# Side-chain edits in a minibinder for the ribonuclease P protein

Target, the ribonuclease P protein component from Caldimicrobium sp.: MASNNRLKLKRKEIERLFKEGKKIWLEDILLIIFLPNSLGIRRFAVVASRKVGKALKRNRAKRLLREFFRRNENIFPASADFILVASPKILSFKYSELEEKLKPKLSEEFSNAVP

Starting minibinder, 78 residues: NMKEKIKEILMDIAETILMLMLKVEYLISKTDDEKEKKELKSLFESFRKSAQILGVLIKKLGGGDDDEDFQYRLSYAQ

The predicted pose of the binder on its target:
């Protein structure tokens, strides 16, 4: 998978997403911020709220979000940039529980992509 | 010690205000009435200015310098 600098969201792009991105809340667990891009690919970054906790807890939250994005990538709009922001609630889930709870809501929000 | 406590309290306050900004922005996106939308935008601006002030003060105290996620979130208020 691409680790090329052109395919990774840079600081200014992340800042722009926070300021200008469309924001969708999934079950008070996950905030998705996104904007279209012209690259024909999906790019994403993960961010954790300070309320999630200290570094270990924030790193686990981010790992759960990275897995969630990668396993459900086709549901997200094509050719767009995303930020996934974890709320504290995410820590109460194992990945399978998280996916079971959030995947239907993700599909509902992005209904044009659901098979 | 006291400076560290003040720094952490200010960062916690800033995080709360940044979350409130996100909630108000969501309400603006769901509000059709132009008068209500204008009021919500005014509320958003008040929170944004407060977060800006907090960001400046936190930076002067050296708070959050090693917290990249917090810095990204602070940019929302700028």
């Amino acid at each position: 998978m691409a680790s090329n600098n052109r395919l990774k969201l840079k600081r200014k792009e992340i800042e722009r997403l926070f300021k200008e991105g469309k924001k969708i809340w999934l079950e008070d667990i996950l905030l998705i911020i996104f904007l279209p891009n012209s690259l024909g690919i999906r790019r994403f970054a993960v961010v954790a709220s300070r309320k999630v906790g200290k570094a270990l807890k924030r790193n686990r939250a981010k790992r759960l979000l990275r897995e969630f994005f990668r396993r459900n990538e086709n549901i997200f709009p094509a050719s767009a940039d995303f930020i996934l922001v974890a709320s504290p609630k995410i820590l109460s889930f194992k990945y399978s529980e998280l996916e079971e709870k959030l995947k239907p809501k993700l599909s509902e929000e992005f209904s044009n992509a659901v098979p | 010690n006291m400076k560290e406590k003040i720094k952490e309290i200010l960062m916690d306050i800033a995080e709360t205000i940044l979350m409130l900004m996100l909630k108000v922005e969501y309400l603006i996106s769901k509000t059709d009435d132009e008068k209500e939308k204008k009021e919500l935008k005014s509320l958003f601006e008040s929170f944004r200015k407060s977060a800006q002030i907090l960001g400046v003060l936190i930076k002067k105290l050296g708070g959050g310098d090693d917290d990249e996620d917090f810095q990204y979130r602070l940019s929302y208020a700028q």

The target site combines a basic region, including R50, K51, R58 and K62, with a hydrophobic surface formed by F18 and the strand residues W25, L31, I33, V47 and V85. Binder helix 1 runs from target R50 and K51 across to target K23 and W25. Binder helix 3 lies against target R11, I14, F18 and V47.

All structures and binding effects described here are computed, and none is measured. Each variant is built on and compared with the reference, the best design so far, which is initially the starting sequence. Edits are always to the binder.

## 1. E15->R/F70->K

E15->R/F70->K is predicted to bind far worse. In the reference, binder E15 on helix 1 hydrogen-bonds to target S49 and the backbone of target R50, while binder F70 on helix 3 rests against that arginine. The variant has no reliable pose. Repulsion between two new positive charges and the basic region is plausible, but their effects cannot be separated.

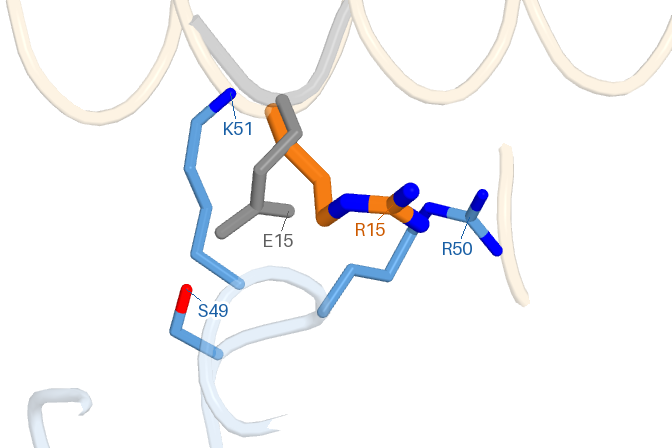
E15->R overlaid on the reference pose, with the old side chain in gray, the new one in orange and target S49, R50 and K51 in blue. The close-ups each come from a single predicted structure, whose polar contacts are dashed; some don't hold up in repeat predictions, and the text doesn't count them.

## 2. E25->R

E25->R is expected to reduce affinity sharply. Binder E25, on helix 1, lies against target K23 and forms a salt bridge with it. Arginine would turn this attraction into a meeting of like charges. The variant cannot be placed with confidence, so that explanation rests on the old contact alone.

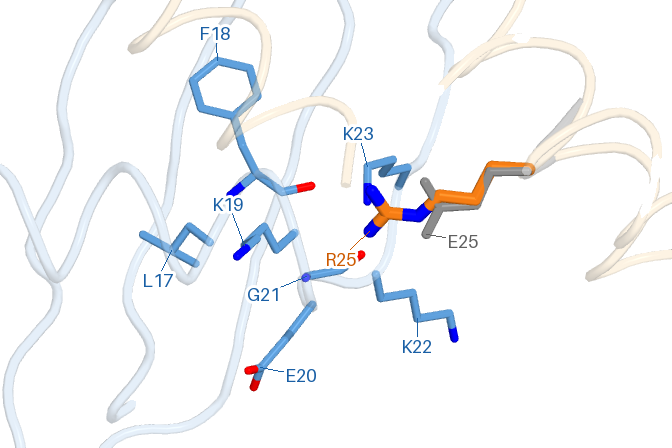
E25->R overlaid on the reference pose, beside the target stretch from L17 to K23.

## 3. D67->Q/Y72->E

D67->Q/Y72->E brings a large predicted loss. Binder D67, in the loop before helix 3, forms salt bridges with target R50 and R58, and binder Y72 covers target R11, I14 and F18. Glutamine lacks the charge for the first role, and glutamate lacks the broad ring for the second. Either could matter, and no dependable pose emerges to distinguish them.

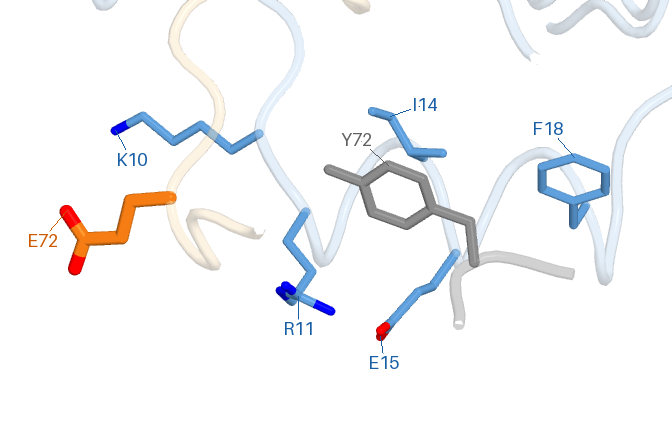
Y72->E superimposed on the reference pose, near target R11, I14, E15 and F18.

## 4. E15->A/D69->L

E15->A/D69->L is predicted to destabilize the complex greatly. Binder D69, on helix 3, touches target V47, hydrogen-bonds to the backbone of target A48 and pairs with target K62. Leucine can supply neither polar interaction, and alanine cannot reproduce the side-chain hydrogen bonding of binder E15. The variant's placement is uncertain, but it probably gives up two polar anchors at once.

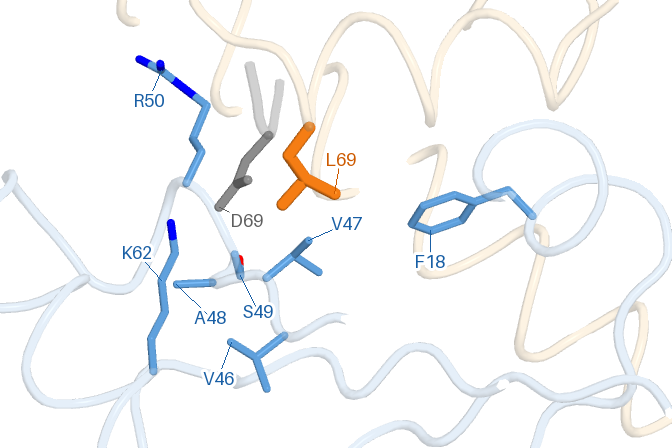
D69->L with nearby target residues, including V47, A48 and K62.

## 5. F70->D/R73->Y

With F70->D/R73->Y, the design is predicted to bind worse. On helix 3, binder D70 replaces ring packing against target R50 with a salt bridge, while binder Y73 keeps the contact with target F18 but loses target V47. Binder Q71 gains a hydrogen bond to target R11, but binder E15 and Y76 lose packing against target K51 and K23, respectively. The new polar contacts apparently do not repay the lost packing.

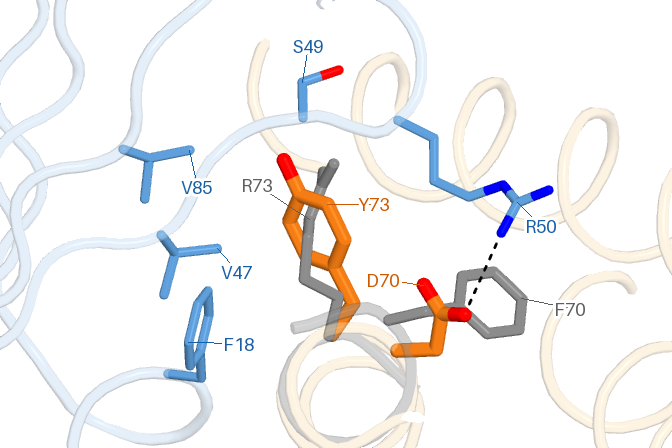
F70->D/R73->Y among target F18, V47, S49, R50 and V85.

## 6. R73->M

R73->M is expected to enhance affinity, and this variant becomes the reference. Methionine touches target F18 and V47 just as arginine does, probably suiting these nonpolar partners better because it is flexible and uncharged. Elsewhere, binder E15 adds a hydrogen bond to the backbone of target K51, and binder K23 gains packing against target W25 and a salt bridge with target D28.

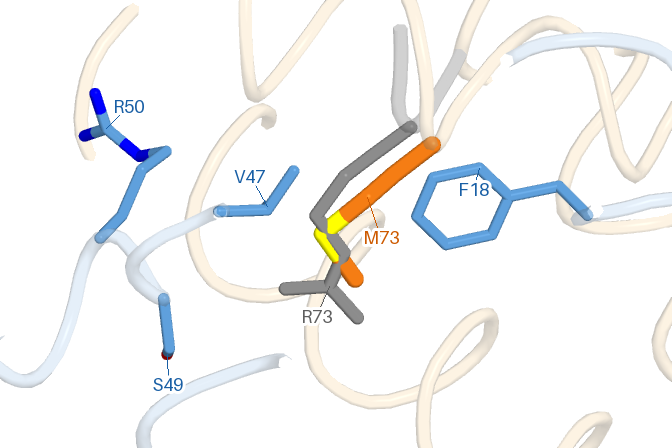
R73->M beside target F18, V47, S49 and R50.

## 7. F70->N

F70->N gives a predicted loss. The phenylalanine ring lies against target R50, whereas the smaller asparagine only grazes it, and binder D67 loses its salt bridge to the same arginine. Together with variant 5, this suggests that position 70 benefits from a broad packing surface, even though its partner is charged.

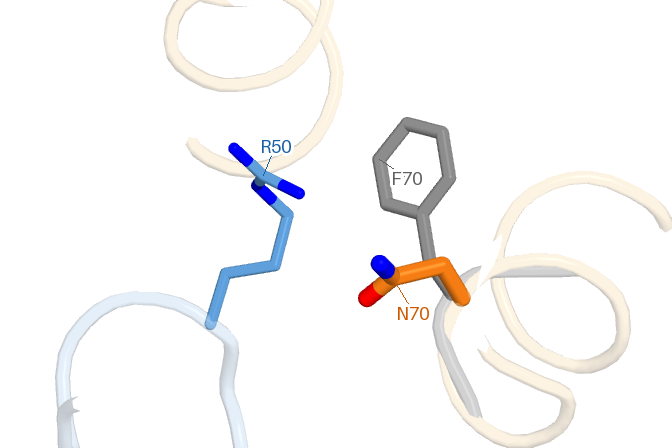
F70->N next to target R50.

## 8. D12->F/K23->P

D12->F/K23->P is predicted to destabilize the complex. Binder position 12 trades a salt bridge with target K51 for packing. Proline at binder position 23 gives up the contacts with target W25 and D28, and binder Y26 comes away from target I24 and W25. Proline lacks a backbone amide hydrogen and may distort helix 1, although neither edit is tested alone.

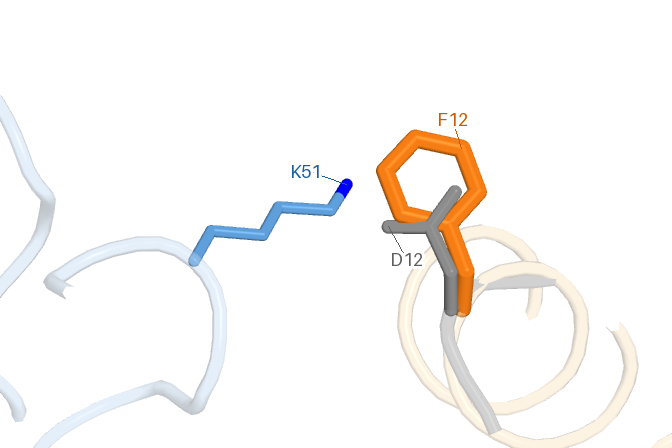
D12->F next to target K51.

## 9. L22->K

A large predicted loss follows from L22->K. Binder L22, on helix 1, sits against target K23 and L31 on the strand surface. Lysine would bring a positive charge up to a nonpolar side chain and another lysine. That mismatch is a likely cause, though the variant yields no trustworthy pose.

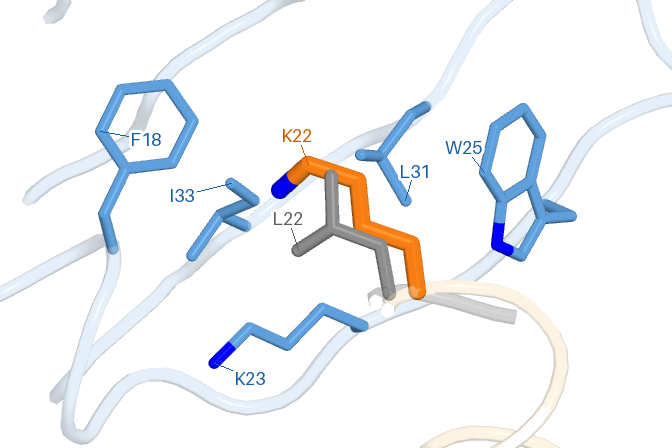
L22->K overlaid on the reference pose, among target F18, K23, W25, L31 and I33.

## 10. E15->K

E15->K is expected to reduce affinity greatly. The lysine touches target S49 and K51, but the hydrogen bonds to target S49 and the backbone of R50 and K51 disappear. Binder M11, T16 and K23 also lose contacts, while binder L22 gains one with target F18. This part of the target appears to need a hydrogen-bond acceptor, which a lysine side chain cannot provide.

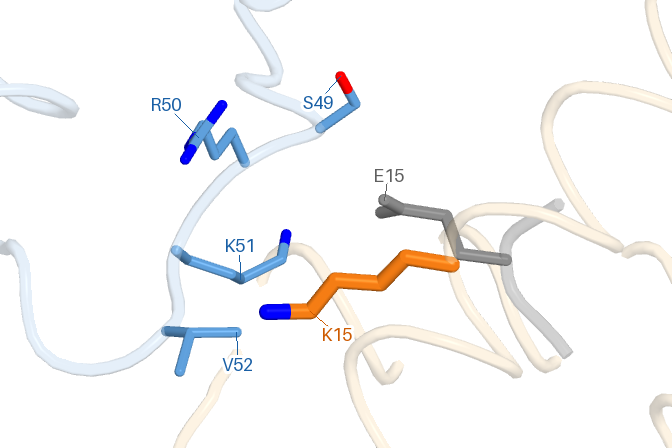
E15->K beside target S49, R50, K51 and V52.

## 11. T16->D

T16->D leaves predicted affinity about the same, so the reference keeps threonine. On helix 1, a hydrogen bond to target K51 becomes a salt bridge. Any benefit may be offset by losses elsewhere: binder E15 to the backbone of target K51, binder K23 to target D28, and binder Y26 to target I24.

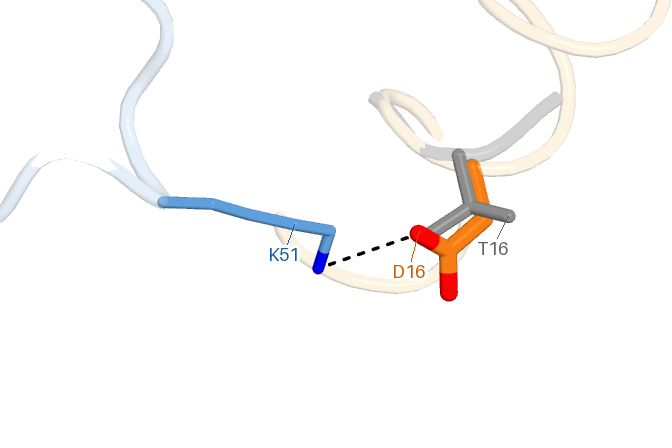
T16->D next to target K51.

## 12. D69->N

D69->N is predicted to bind worse. Asparagine retains the packing against target V47 but loses the salt bridges to target R58 and K62 and the hydrogen bond to the backbone of target A48. Binder D67 also parts from target R58. Because aspartate and asparagine are nearly the same size, the result points to the negative charge as the useful feature.

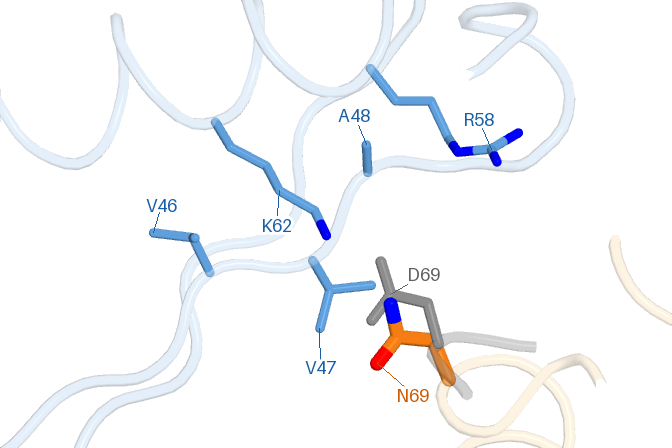
D69->N among target V46, V47, A48, R58 and K62.

## 13. M19->Q

M19->Q makes little difference to predicted binding and is not kept. Methionine on helix 1 leans on target W25, while glutamine only brushes target W25 and S49. Binder D12 gains a salt bridge with target R50 and binder L22 reaches target W25, but binder K23 loses target W25 and D28, and binder E15 loses its bond to target K51. These shifts may roughly cancel.

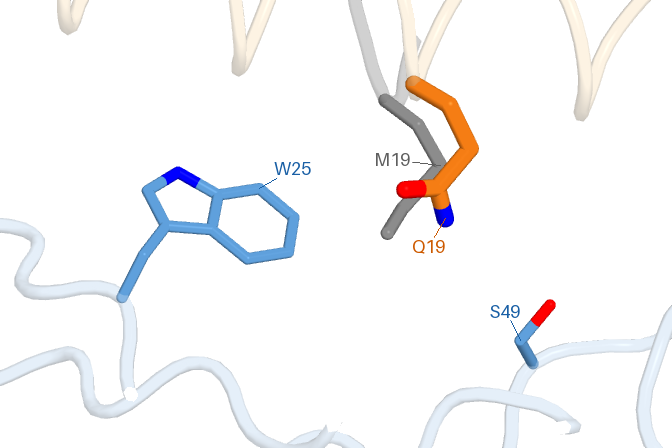
M19->Q near target W25 and S49.

## 14. E15->D

E15->D is predicted to stabilize the complex and joins R73->M in the reference. Aspartate, shorter by one methylene, keeps the hydrogen bonds to target S49 and the R50 backbone, though not the one to target K51. Binder D12 now pairs with target R50, and binder M19 reaches target S49 and V85. The shorter acid may let helix 1 settle more snugly while preserving its anchor.

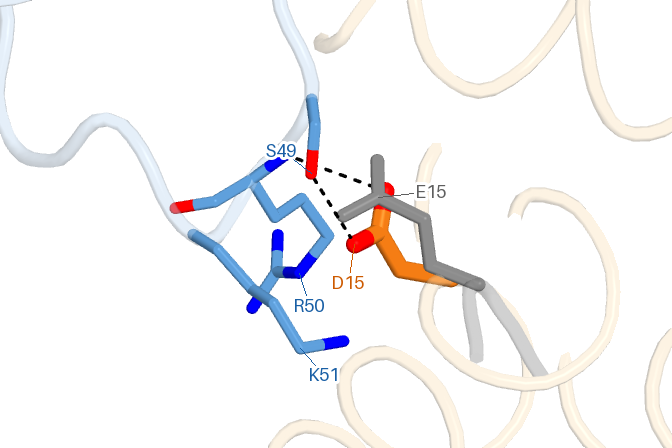
E15->D beside target S49, R50 and K51.

## 15. L22->Y/E68->Y

L22->Y/E68->Y is predicted to bind much worse. Binder L22 contacts target F18, K23 and L31, whereas tyrosine contacts target W25 and L31. Binder D15 loses packing against target S49, and binder M19 loses target W25 and V85. Binder position 68 hardly meets target R11 in either form, so a poorly fitting ring at position 22 is the likelier cause, though it is not isolated.

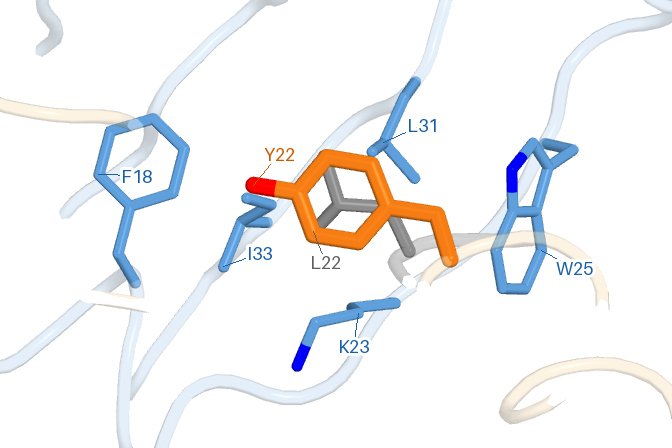
L22->Y among target F18, K23, W25, L31 and I33.

## 16. E8->K/Y26->F

Predicted affinity is essentially unchanged by E8->K/Y26->F, and neither edit is carried forward. Binder position 8 loses its salt bridge with target R50. Further along helix 1, phenylalanine keeps the packing against target I24 and W25 but lacks the hydroxyl to bond with target E109. Both polar contacts seem dispensable here, unless the two edits have opposing effects.

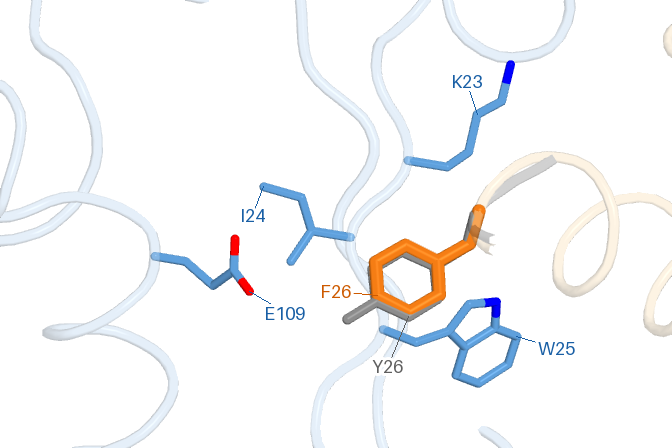
Y26->F near target K23, I24, W25 and E109.

## 17. M11->K/T16->D

M11->K/T16->D gives a predicted gain, and both edits enter the reference. Binder D16 replaces a hydrogen bond to target K51 with a salt bridge. Binder K11 lies against target R50 as methionine does, despite the like charge. Binder D12 adds a backbone hydrogen bond with target K51, binder M19 shifts from target W25 to L31, and binder L22 reaches target I33, while binder D67 loses target R50.

Better seating of helix 1 may explain the result. T16->D alone is neutral in variant 11, but that design has glutamate at position 15, so neither edit can take sole credit.

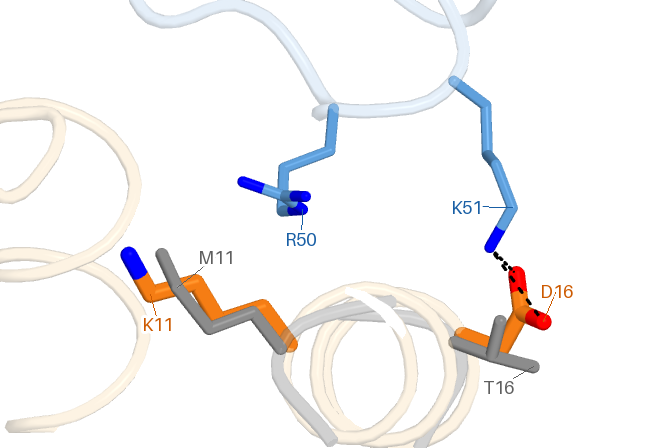
M11->K/T16->D beside target R50 and K51.

## 18. D15->E

D15->E is expected to reduce affinity by a wide margin, so aspartate stays. Glutamate makes the same kinds of contact with target S49 and R50, so these do not explain the loss. Elsewhere, binder M19 leaves target L31 and S49, and binder D12 loses its backbone hydrogen bond with target K51, although new contacts form with target R50 and W25. As in variant 14, side-chain length may govern how the rest of helix 1 sits.

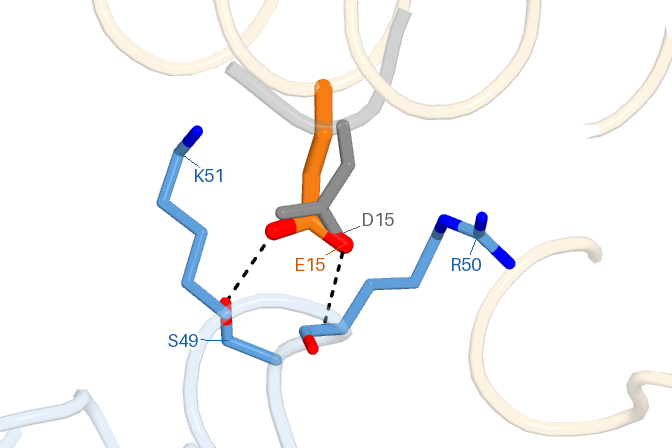
D15->E beside target S49, R50 and K51.

## The resulting design

The best design overall is variant 17, which carries M11->K/E15->D/T16->D/R73->M. It is predicted to bind far better than the start, and its interface is modelled with confidence.

Final sequence: NMKEKIKEILKDIADDILMLMLKVEYLISKTDDEKEKKELKSLFESFRKSAQILGVLIKKLGGGDDDEDFQYMLSYAQ

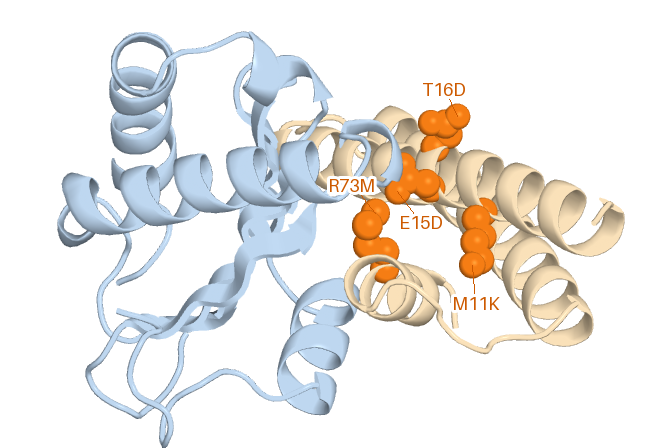
The whole final complex, with the target in pale blue, the binder in pale orange and the side chains that differ from the start as orange spheres.

## What this target wants from a binder

The predictions favor well-placed acids against the basic region. Binder position 15 does best with aspartate, bonded to target S49 and the R50 backbone, and position 69 with an aspartate that reaches target A48, R58 and K62. Binder E25 suits target K23, and binder D16 is compatible with target K51. Charge matching is not a universal rule, since the best design has a lysine at position 11 beside target R50.

For packing, the predictions favor leucine at binder position 22 against target F18, L31 and I33, methionine at 73 against target F18 and V47, and phenylalanine at 70 against target R50. Binder D67 and Y72 are worth retaining, though they are tested only together. Binder positions 8, 19 and 26 appear more tolerant.

The clearest things to avoid in the binder, by these predictions, are positive charge at 15, 22 or 25, the longer acid at 15, a neutral amide at 69 and a small polar side chain at 70. Paired edits also caution against a bulky ring at 22 and proline within helix 1.